Fitting a nanobody to an aromatic and acidic site on a bacterial DUF6194 protein

A surface that mixes aromatic rings with carboxylates poses a double problem: a binder must cover the rings while leaving the charged groups either hydrated or paired with polar partners. The site considered here, on a bacterial DUF6194 domain-containing protein, presented this mixture across several loops and their neighbouring strands. All structures and binding outcomes below came from computational prediction, and none was measured experimentally.

The target sequence was: MMKQVDFEAFIMGLPNVQREENFGYSLFFVGDDRSLPFVTIIDSDNDYDNVSNLNRKDVFRLNIGVSKETFNNLITGPLDGDIDYSVLNVFLPHPHYSRQHFVCILNPDGENVEKTKQLIVEAHSIAEERLHRKDRS

The starting nanobody was: QVQLVESGGGVVQPGRSLRLSCAASGFTFSKYLMGWYRQAPGKQRELVAYIKASDDSTRYADSVKGRFTISRDNSKNTMYLQMNSLKPEDTAVYYCARFDESDLWKSYWGQGTQVTVSS

Structure prediction before any mutation:
Amino acid sequence: MMKQVDFEAFIMGLPNVQREENFGYSLFFVGDDRSLPFVTIIDSDNDYDNVSNLNRKDVFRLNIGVSKETFNNLITGPLDGDIDYSVLNVFLPHPHYSRQHFVCILNPDGENVEKTKQLIVEAHSIAEERLHRKDRS
Amino acid sequence: QVQLVESGGGVVQPGRSLRLSCAASGFTFSKYLMGWYRQAPGKQRELVAYIKASDDSTRYADSVKGRFTISRDNSKNTMYLQMNSLKPEDTAVYYCARFDESDLWKSYWGQGTQVTVSS
Repeated sequence: MMKQVDFEAFIMGLPNVQREENFGYSLFFVGDDRSLPFVTIIDSDNDYDNVSNLNRKDVFRLNIGVSKETFNNLITGPLDGDIDYSVLNVFLPHPHYSRQHFVCILNPDGENVEKTKQLIVEAHSIAEERLHRKDRS
Repeated sequence: QVQLVESGGGVVQPGRSLRLSCAASGFTFSKYLMGWYRQAPGKQRELVAYIKASDDSTRYADSVKGRFTISRDNSKNTMYLQMNSLKPEDTAVYYCARFDESDLWKSYWGQGTQVTVSS
């Protein structure tokens, strides 16, 4: 079973990762590009993000910026307001950043642990490609 | 060009007070959430206080509640942090920050001002 700290260590072990903290989020970026984090983690509600009931002990939400194709494959239901964002171990469209193809999951478990790690690596690769395109300009 | 310039830092004895100011320019000040953050040596940057754009309501870190007061003057494009009853653990670089309430993952930061509380 991976805990929040284990996911954080996994993310920080990827190449060229920088971490910042704001509003209870841990924000993870590739290099110096601060336009969009590739992964964020939050473990407490704030005034602007309280749909997941994160003030439960040891509950955290991973938010992962995946490709459009991956987003559409993972998220097969409607994106309207009937989603229960408090359920653990279910991939859901991010409540605020789904247009940027962010998915979220609370406390990944079972088969979803390895899937979550795969999605984090994909998100990192997308962010690396974005950075490399800027550098070639 | 968005600019945030902090002032008012210094060296003070425990129990004393300081008032920090953040002069803002290059954006419509009243439309943005403004906050104070601090970073002590060897520690992560942490929230101290913020004030909402929508209704000027305020939030504080537990470690500063009752001692610090955030305020803003939209006519002067300036945010303030009144810091009373200062303790050695308040020693840090204090940063002024701007956030869009609809996009909290994106932020703008000042250069910071040093506050040192020591005898």

Residues were numbered sequentially along each chain, not by an antibody scheme. Initially, binder Leu33, Tyr50, Phe99 and Leu104 gathered around target Phe23, while binder Trp105 lay against a patch including target Tyr25, Leu27, Pro37 and Tyr97. Binder Lys52 and Arg59 formed salt bridges with target Asp47.

The first mutant combined Lys52Leu in CDR2 with Glu101Ser in CDR3, and predicted binding was improved. Leu52 gave up the salt bridge but rested against target Asn46 and Asp47, while Ser101 still touched target Tyr48 without the glutamate's hydrogen bond. The pose shifted, adding hydrogen bonds from the binder's Lys31 backbone to target Tyr48 and from framework Tyr37 to target Glu21. Shorter side chains may have allowed a better seating, although neither replacement was isolated. This mutant became the current lead.

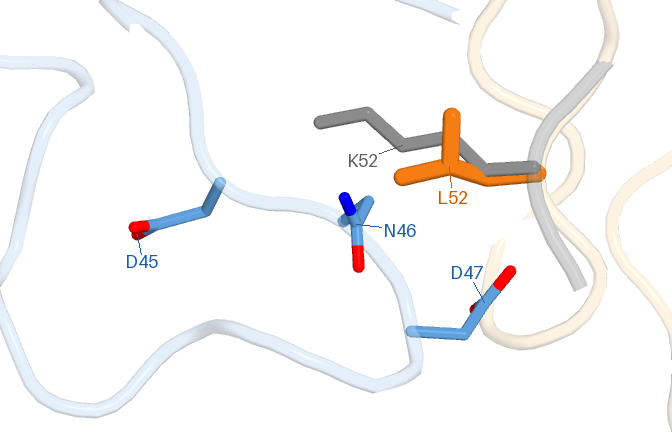
Lys52Leu beside target Asp45, Asn46 and Asp47, with the old binder laid onto the new pose (old side chain gray, new one orange, target residues blue). Only one of the repeated predictions is pictured each time, with dashes for its possible hydrogen bonds; the discussion ignores those that don't recur across predictions.

Leu52Trp, Ala53His, Asp103Met and Leu104Thr together brought a large predicted loss. In the current lead, the Asp103 side chain and Leu104 backbone hydrogen-bonded to target Tyr97, and the leucine nestled among target Tyr25, His96 and Tyr97. The mutant could not be placed reliably, but methionine would plausibly forfeit the aspartate's bond, and threonine would cover less aromatic surface.

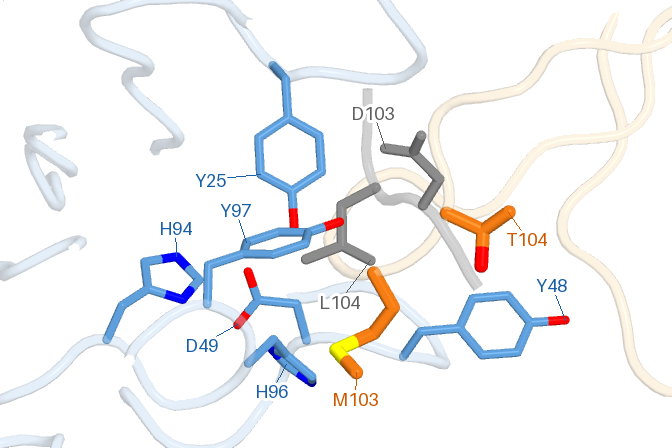
Leu104Thr and Asp103Met, overlaid on the earlier pose, near target Tyr25, His96 and Tyr97.

With Leu33Thr, Ala53Gly, Leu104Pro and Ser107Val, predicted binding was greatly reduced, and no dependable complex emerged. Binder Leu33 had touched target Phe23, and both Ser107 and the Leu104 backbone had hydrogen-bonded to target Asn22. Proline lacks an amide hydrogen and valine a hydroxyl, so the polar attachment of CDR3 may have suffered.

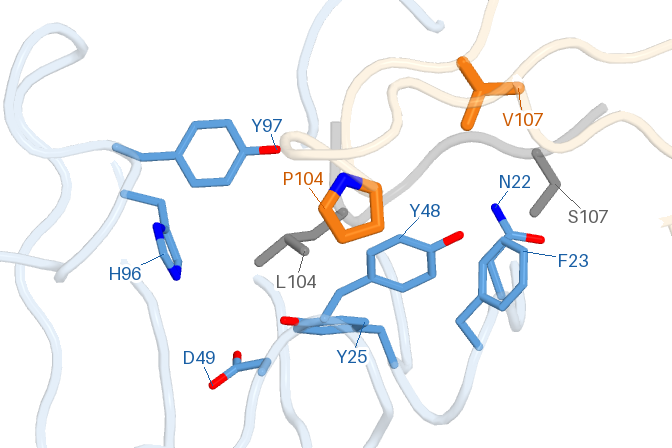
Leu104Pro and Ser107Val with target Asn22, Phe23, Tyr25 and Tyr97.

The combination of Leu33Arg, Tyr50Trp, Ala97Val and Ser101Asp produced a large predicted loss. Binder Leu33, Tyr50 and Ala97 had all bordered target Phe23. Added charge and bulk might have crowded that ring, though the mutant's placement was too uncertain to show this.

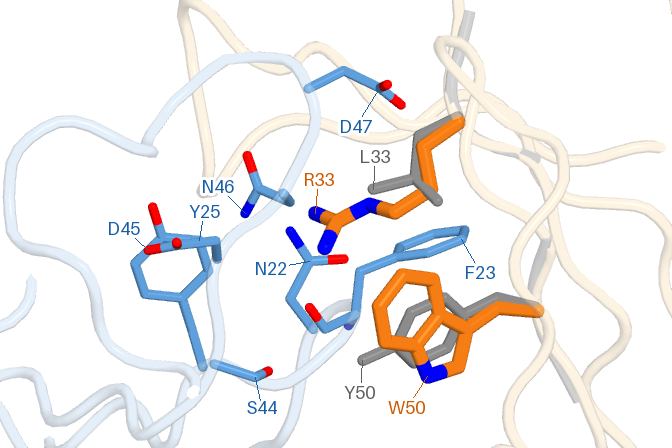
Leu33Arg and Tyr50Trp, overlaid on the earlier pose, near target Phe23, Asn46 and Asp47.

A mutant carrying Gly35Arg, Arg98Val, Leu104Val and Ser107Arg showed sharply reduced predicted binding and no well-defined pose. Binder Gly35 and Arg98 had only grazed target Phe23, while Ser107 lay against it. Arginines at 35 and 107 probably demanded more room than was available there.

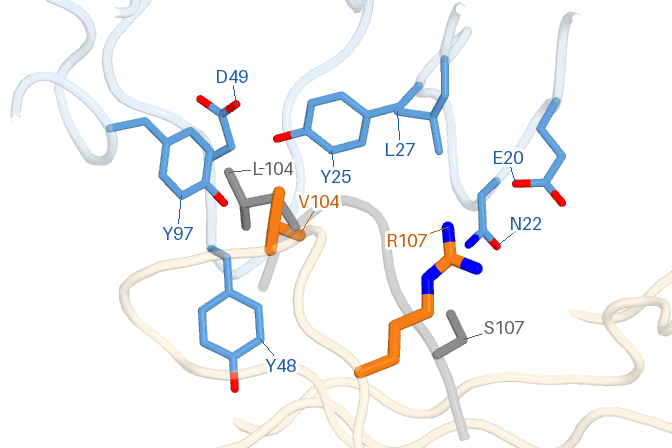
Leu104Val and Ser107Arg with target Glu20, Asn22, Tyr25 and Tyr97.

Pairing Lys31Ser with the reversion Ser101Glu gave a large predicted loss. Glu101 recovered its hydrogen bond to target Tyr48, but binder residue 31 lost its backbone bond to the same tyrosine. The pose shifted, breaking the bonds from binder Tyr37 to target Glu21 and from binder Ala53 to target Asp47. The restored interaction apparently did not compensate for the rearrangement.

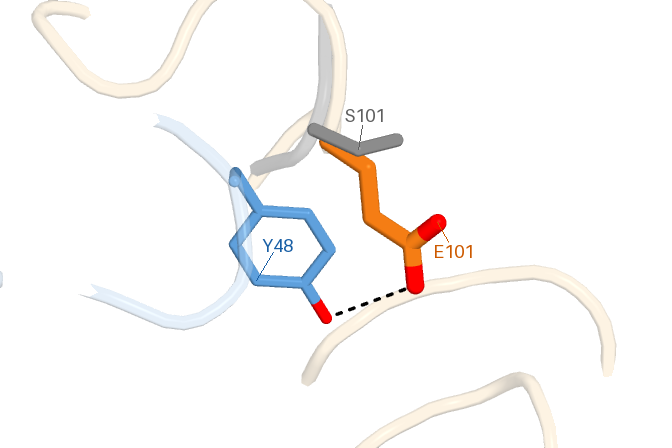
Ser101Glu beside target Tyr48.

After Ser54Tyr, Phe99Ser and Ser107Val, predicted binding was essentially unchanged. Tyr54 kept only the backbone bond to target Asp47, and Val107 touched target Asn22 without hydrogen-bonding to it. Ser99 lost contact with target Tyr25 but bonded to target Tyr48, as did the binder's Leu33 backbone. These exchanges seemed to balance, and the current lead was retained.

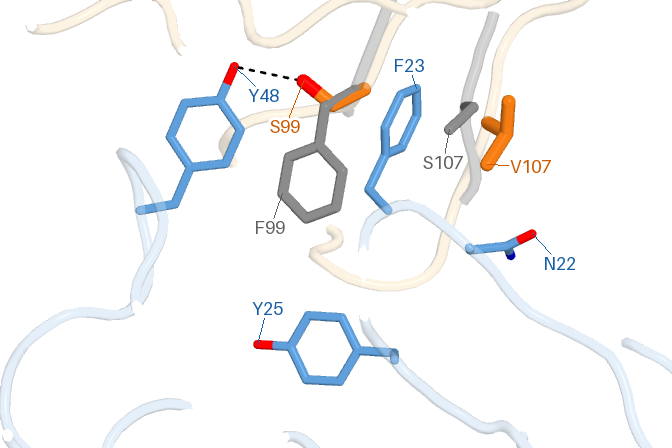
Phe99Ser and Ser107Val with target Asn22, Phe23, Tyr25 and Tyr48.

Gly35Leu, Ala53Val, Phe99Trp and Ser101Ala greatly reduced predicted binding. The nanobody moved to a different surface, with Trp99 against target Gln118, Leu119 and Glu122, and Ala101 against target Glu69 and Thr70. Extra bulk at binder positions 35 and 99, both formerly beside target Phe23, may have prevented the original fit.

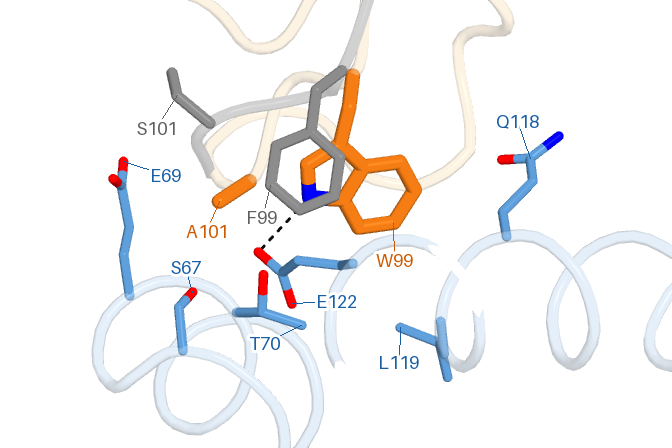
Phe99Trp and Ser101Ala, with the old binder laid onto the new pose, near target Glu69, Thr70, Gln118 and Glu122.

Introducing Gly35Leu, Tyr50Lys, Leu52Tyr and Ser54Arg led to a large predicted loss, with no trustworthy pose. The replacements removed the Tyr50 ring that had met target Phe23 and the Ser54 hydroxyl that had bonded to target Asp47. Positive charge near the acidic loop did not appear to make up for these changes.

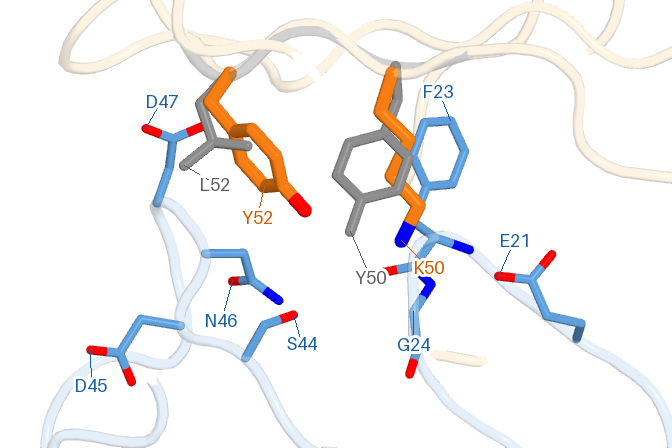
Leu52Tyr and Tyr50Lys, overlaid on the earlier pose, near target Phe23, Asn46 and Asp47.

For Phe99Gln, Ser101Glu, Leu104Pro and Ser107Val, predicted binding was much reduced. Gln99 still touched target Phe23 and Tyr48, and Glu101 still met the latter. Pro104, however, lost the backbone hydrogen bonds to target Asn22 and Tyr97, and the bonds from binder residues 106 and 107 to that asparagine also vanished. This suggested that packing alone held CDR3 poorly.

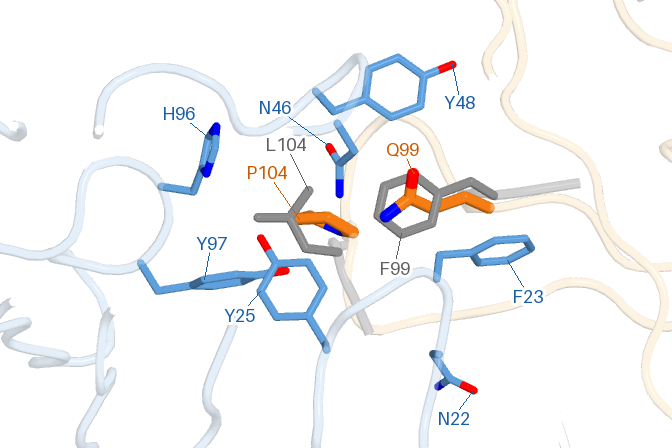
Leu104Pro and Phe99Gln with target Asn22, Phe23, Tyr48 and Tyr97.

Tyr32Phe, Leu33Ile, Gly35Lys and Ser101Arg jointly caused a large predicted loss. Binder positions 33 and 35 had faced target Phe23, and positions 32 and 101 target Tyr48. No reliable new contacts could be read, but a long, charged side chain in place of Gly35 was again a plausible obstacle.

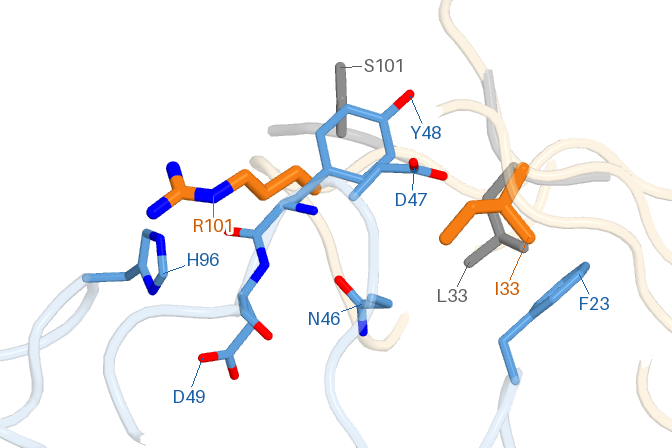
Leu33Ile and Ser101Arg, overlaid on the earlier pose, near target Phe23, Asn46 and Tyr48.

When Gly35Pro was paired with Leu104Lys, predicted binding was greatly reduced and the pose was left unresolved. Proline may have distorted the binder's backbone near target Phe23, while lysine would have put a charge where leucine had covered target Tyr25, His96 and Tyr97.

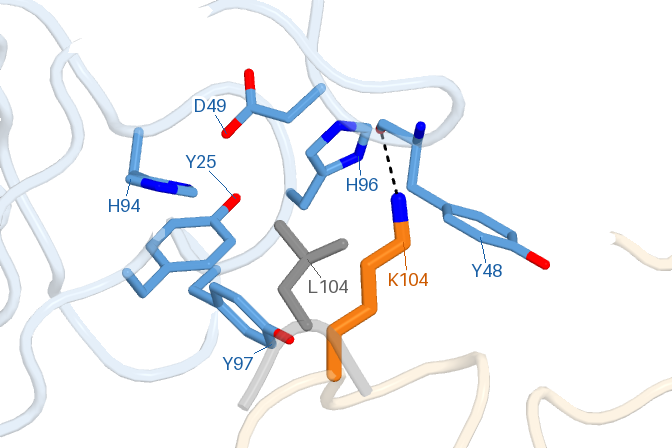
Leu104Lys with target Tyr25, Tyr48, His96 and Tyr97.

The replacements Arg98Leu, Phe99Val and Trp105Tyr resulted in a large predicted loss and no credible placement. Binder Trp105 had spanned target Leu27, Pro37, Thr40 and Tyr97, a patch that the smaller tyrosine might fill less well. Its effect could not be separated from those of the accompanying changes near target Phe23.

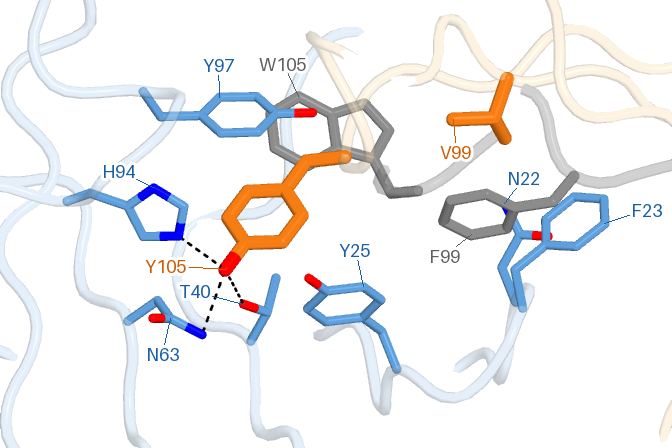
Trp105Tyr and Phe99Val with target Phe23, Tyr25, Thr40 and Tyr97.

With Leu52His, Phe99Asn and Leu104Ile, predicted binding was improved. His52 kept the contacts with target Asn46 and Asp47, and Asn99 stayed against target Phe23 and Tyr48 while releasing Tyr25. Ile104 preserved the backbone bonds and additionally reached target Tyr48. Binder Leu33 also engaged that tyrosine, and Trp105 gained contact with target Phe102. Fuller coverage of these rings may have outweighed the backbone bonds lost by binder Lys31 and Lys106. All three replacements passed into the current lead.

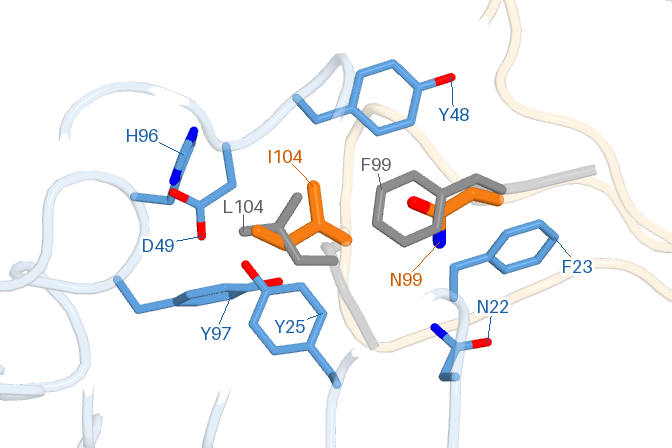
Leu104Ile and Phe99Asn with target Phe23, Tyr25, Tyr48 and Tyr97.

Asp56Gly together with Ser101Asp reduced predicted binding. Binder position 56 had no persistent target contact in either form, and Asp101 touched target Tyr48 as serine had. That tyrosine lost its packing with binder Leu33 but regained the bond to the binder's Lys31 backbone. The contacts did not clearly explain the result, and the mutant was set aside.

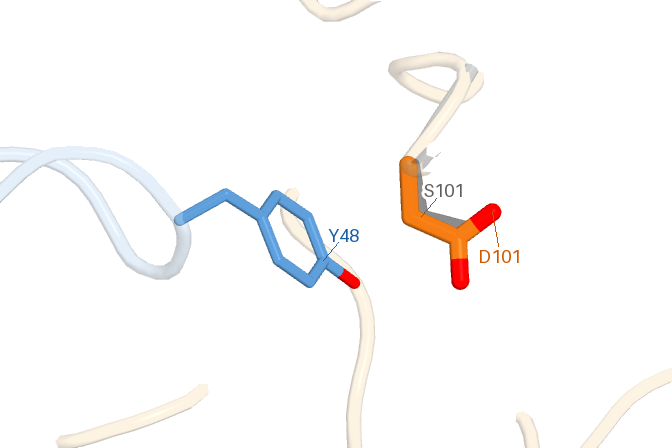
Ser101Asp beside target Tyr48.

Tyr32Ser, His52Leu, Ser101Asp and Ile104Phe together brought a predicted gain. Contacts at binder positions 32, 52 and 101 stayed as before. Phe104 retained the backbone bonds to target Asn22 and Tyr97 and the packing against target Tyr48 and His96, while its side chain left target Tyr25 and Tyr97 for Asp49. Binder Lys106 gained a hydrogen bond to the backbone of target Ser35. The new ring may have suited its aromatic neighbours, but no replacement could be credited alone, and all four were kept.

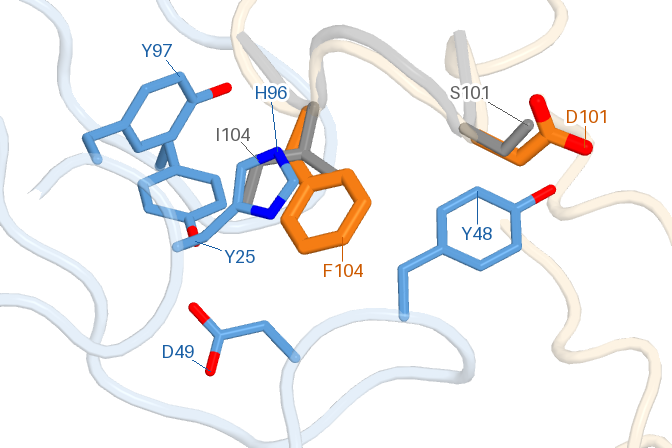
Ile104Phe and Ser101Asp with target Tyr48, Asp49, His96 and Tyr97.

This mutant was the best design overall, with a confidently modelled interface and greatly improved predicted binding relative to the start. It differed from the starting nanobody by Tyr32Ser, Lys52Leu, Phe99Asn, Glu101Asp and Leu104Phe.

Its sequence was: QVQLVESGGGVVQPGRSLRLSCAASGFTFSKSLMGWYRQAPGKQRELVAYILASDDSTRYADSVKGRFTISRDNSKNTMYLQMNSLKPEDTAVYYCARNDDSDFWKSYWGQGTQVTVSS

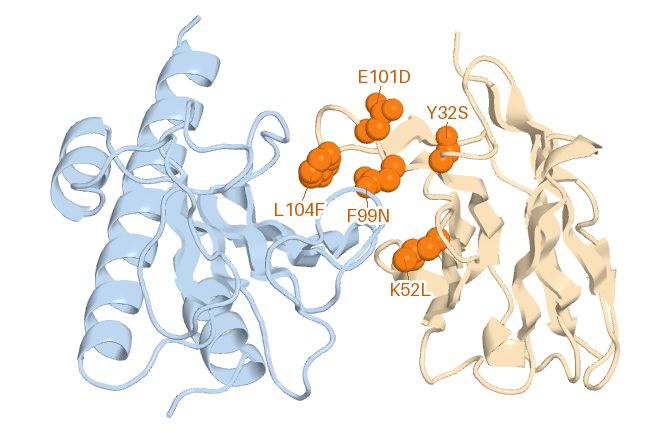
The whole final complex, with the target pale blue, the binder pale orange and side chains that differ from the start shown as orange spheres.

Because replacements always came in groups, the preferences at individual positions remained inferences. In CDR3, the predictions favored a sizeable hydrophobic residue at 104 (leucine, isoleucine or phenylalanine) whose backbone could bond to target Asn22 and Tyr97, with binder Ser107 and Asp103 bonding to the same pair. They also favored Trp105 across the patch around target Leu27 and Pro37. Target Phe23 was best enclosed by binder Leu33, Tyr37, Tyr50 and Ala97, with Gly35 leaving room. Target Asp47 needed no salt bridge, being served by leucine or histidine at binder position 52 and hydrogen bonds from Ala53 and Ser54. Beside target Tyr48, compact polar residues sufficed: asparagine at binder position 99, and serine or, depending on context, aspartate at 101. The choices to avoid, seen only in mutants with large predicted losses, were leucine, proline or basic residues at 35, tryptophan or tyrosine at 52, and threonine, valine, proline or lysine at 104.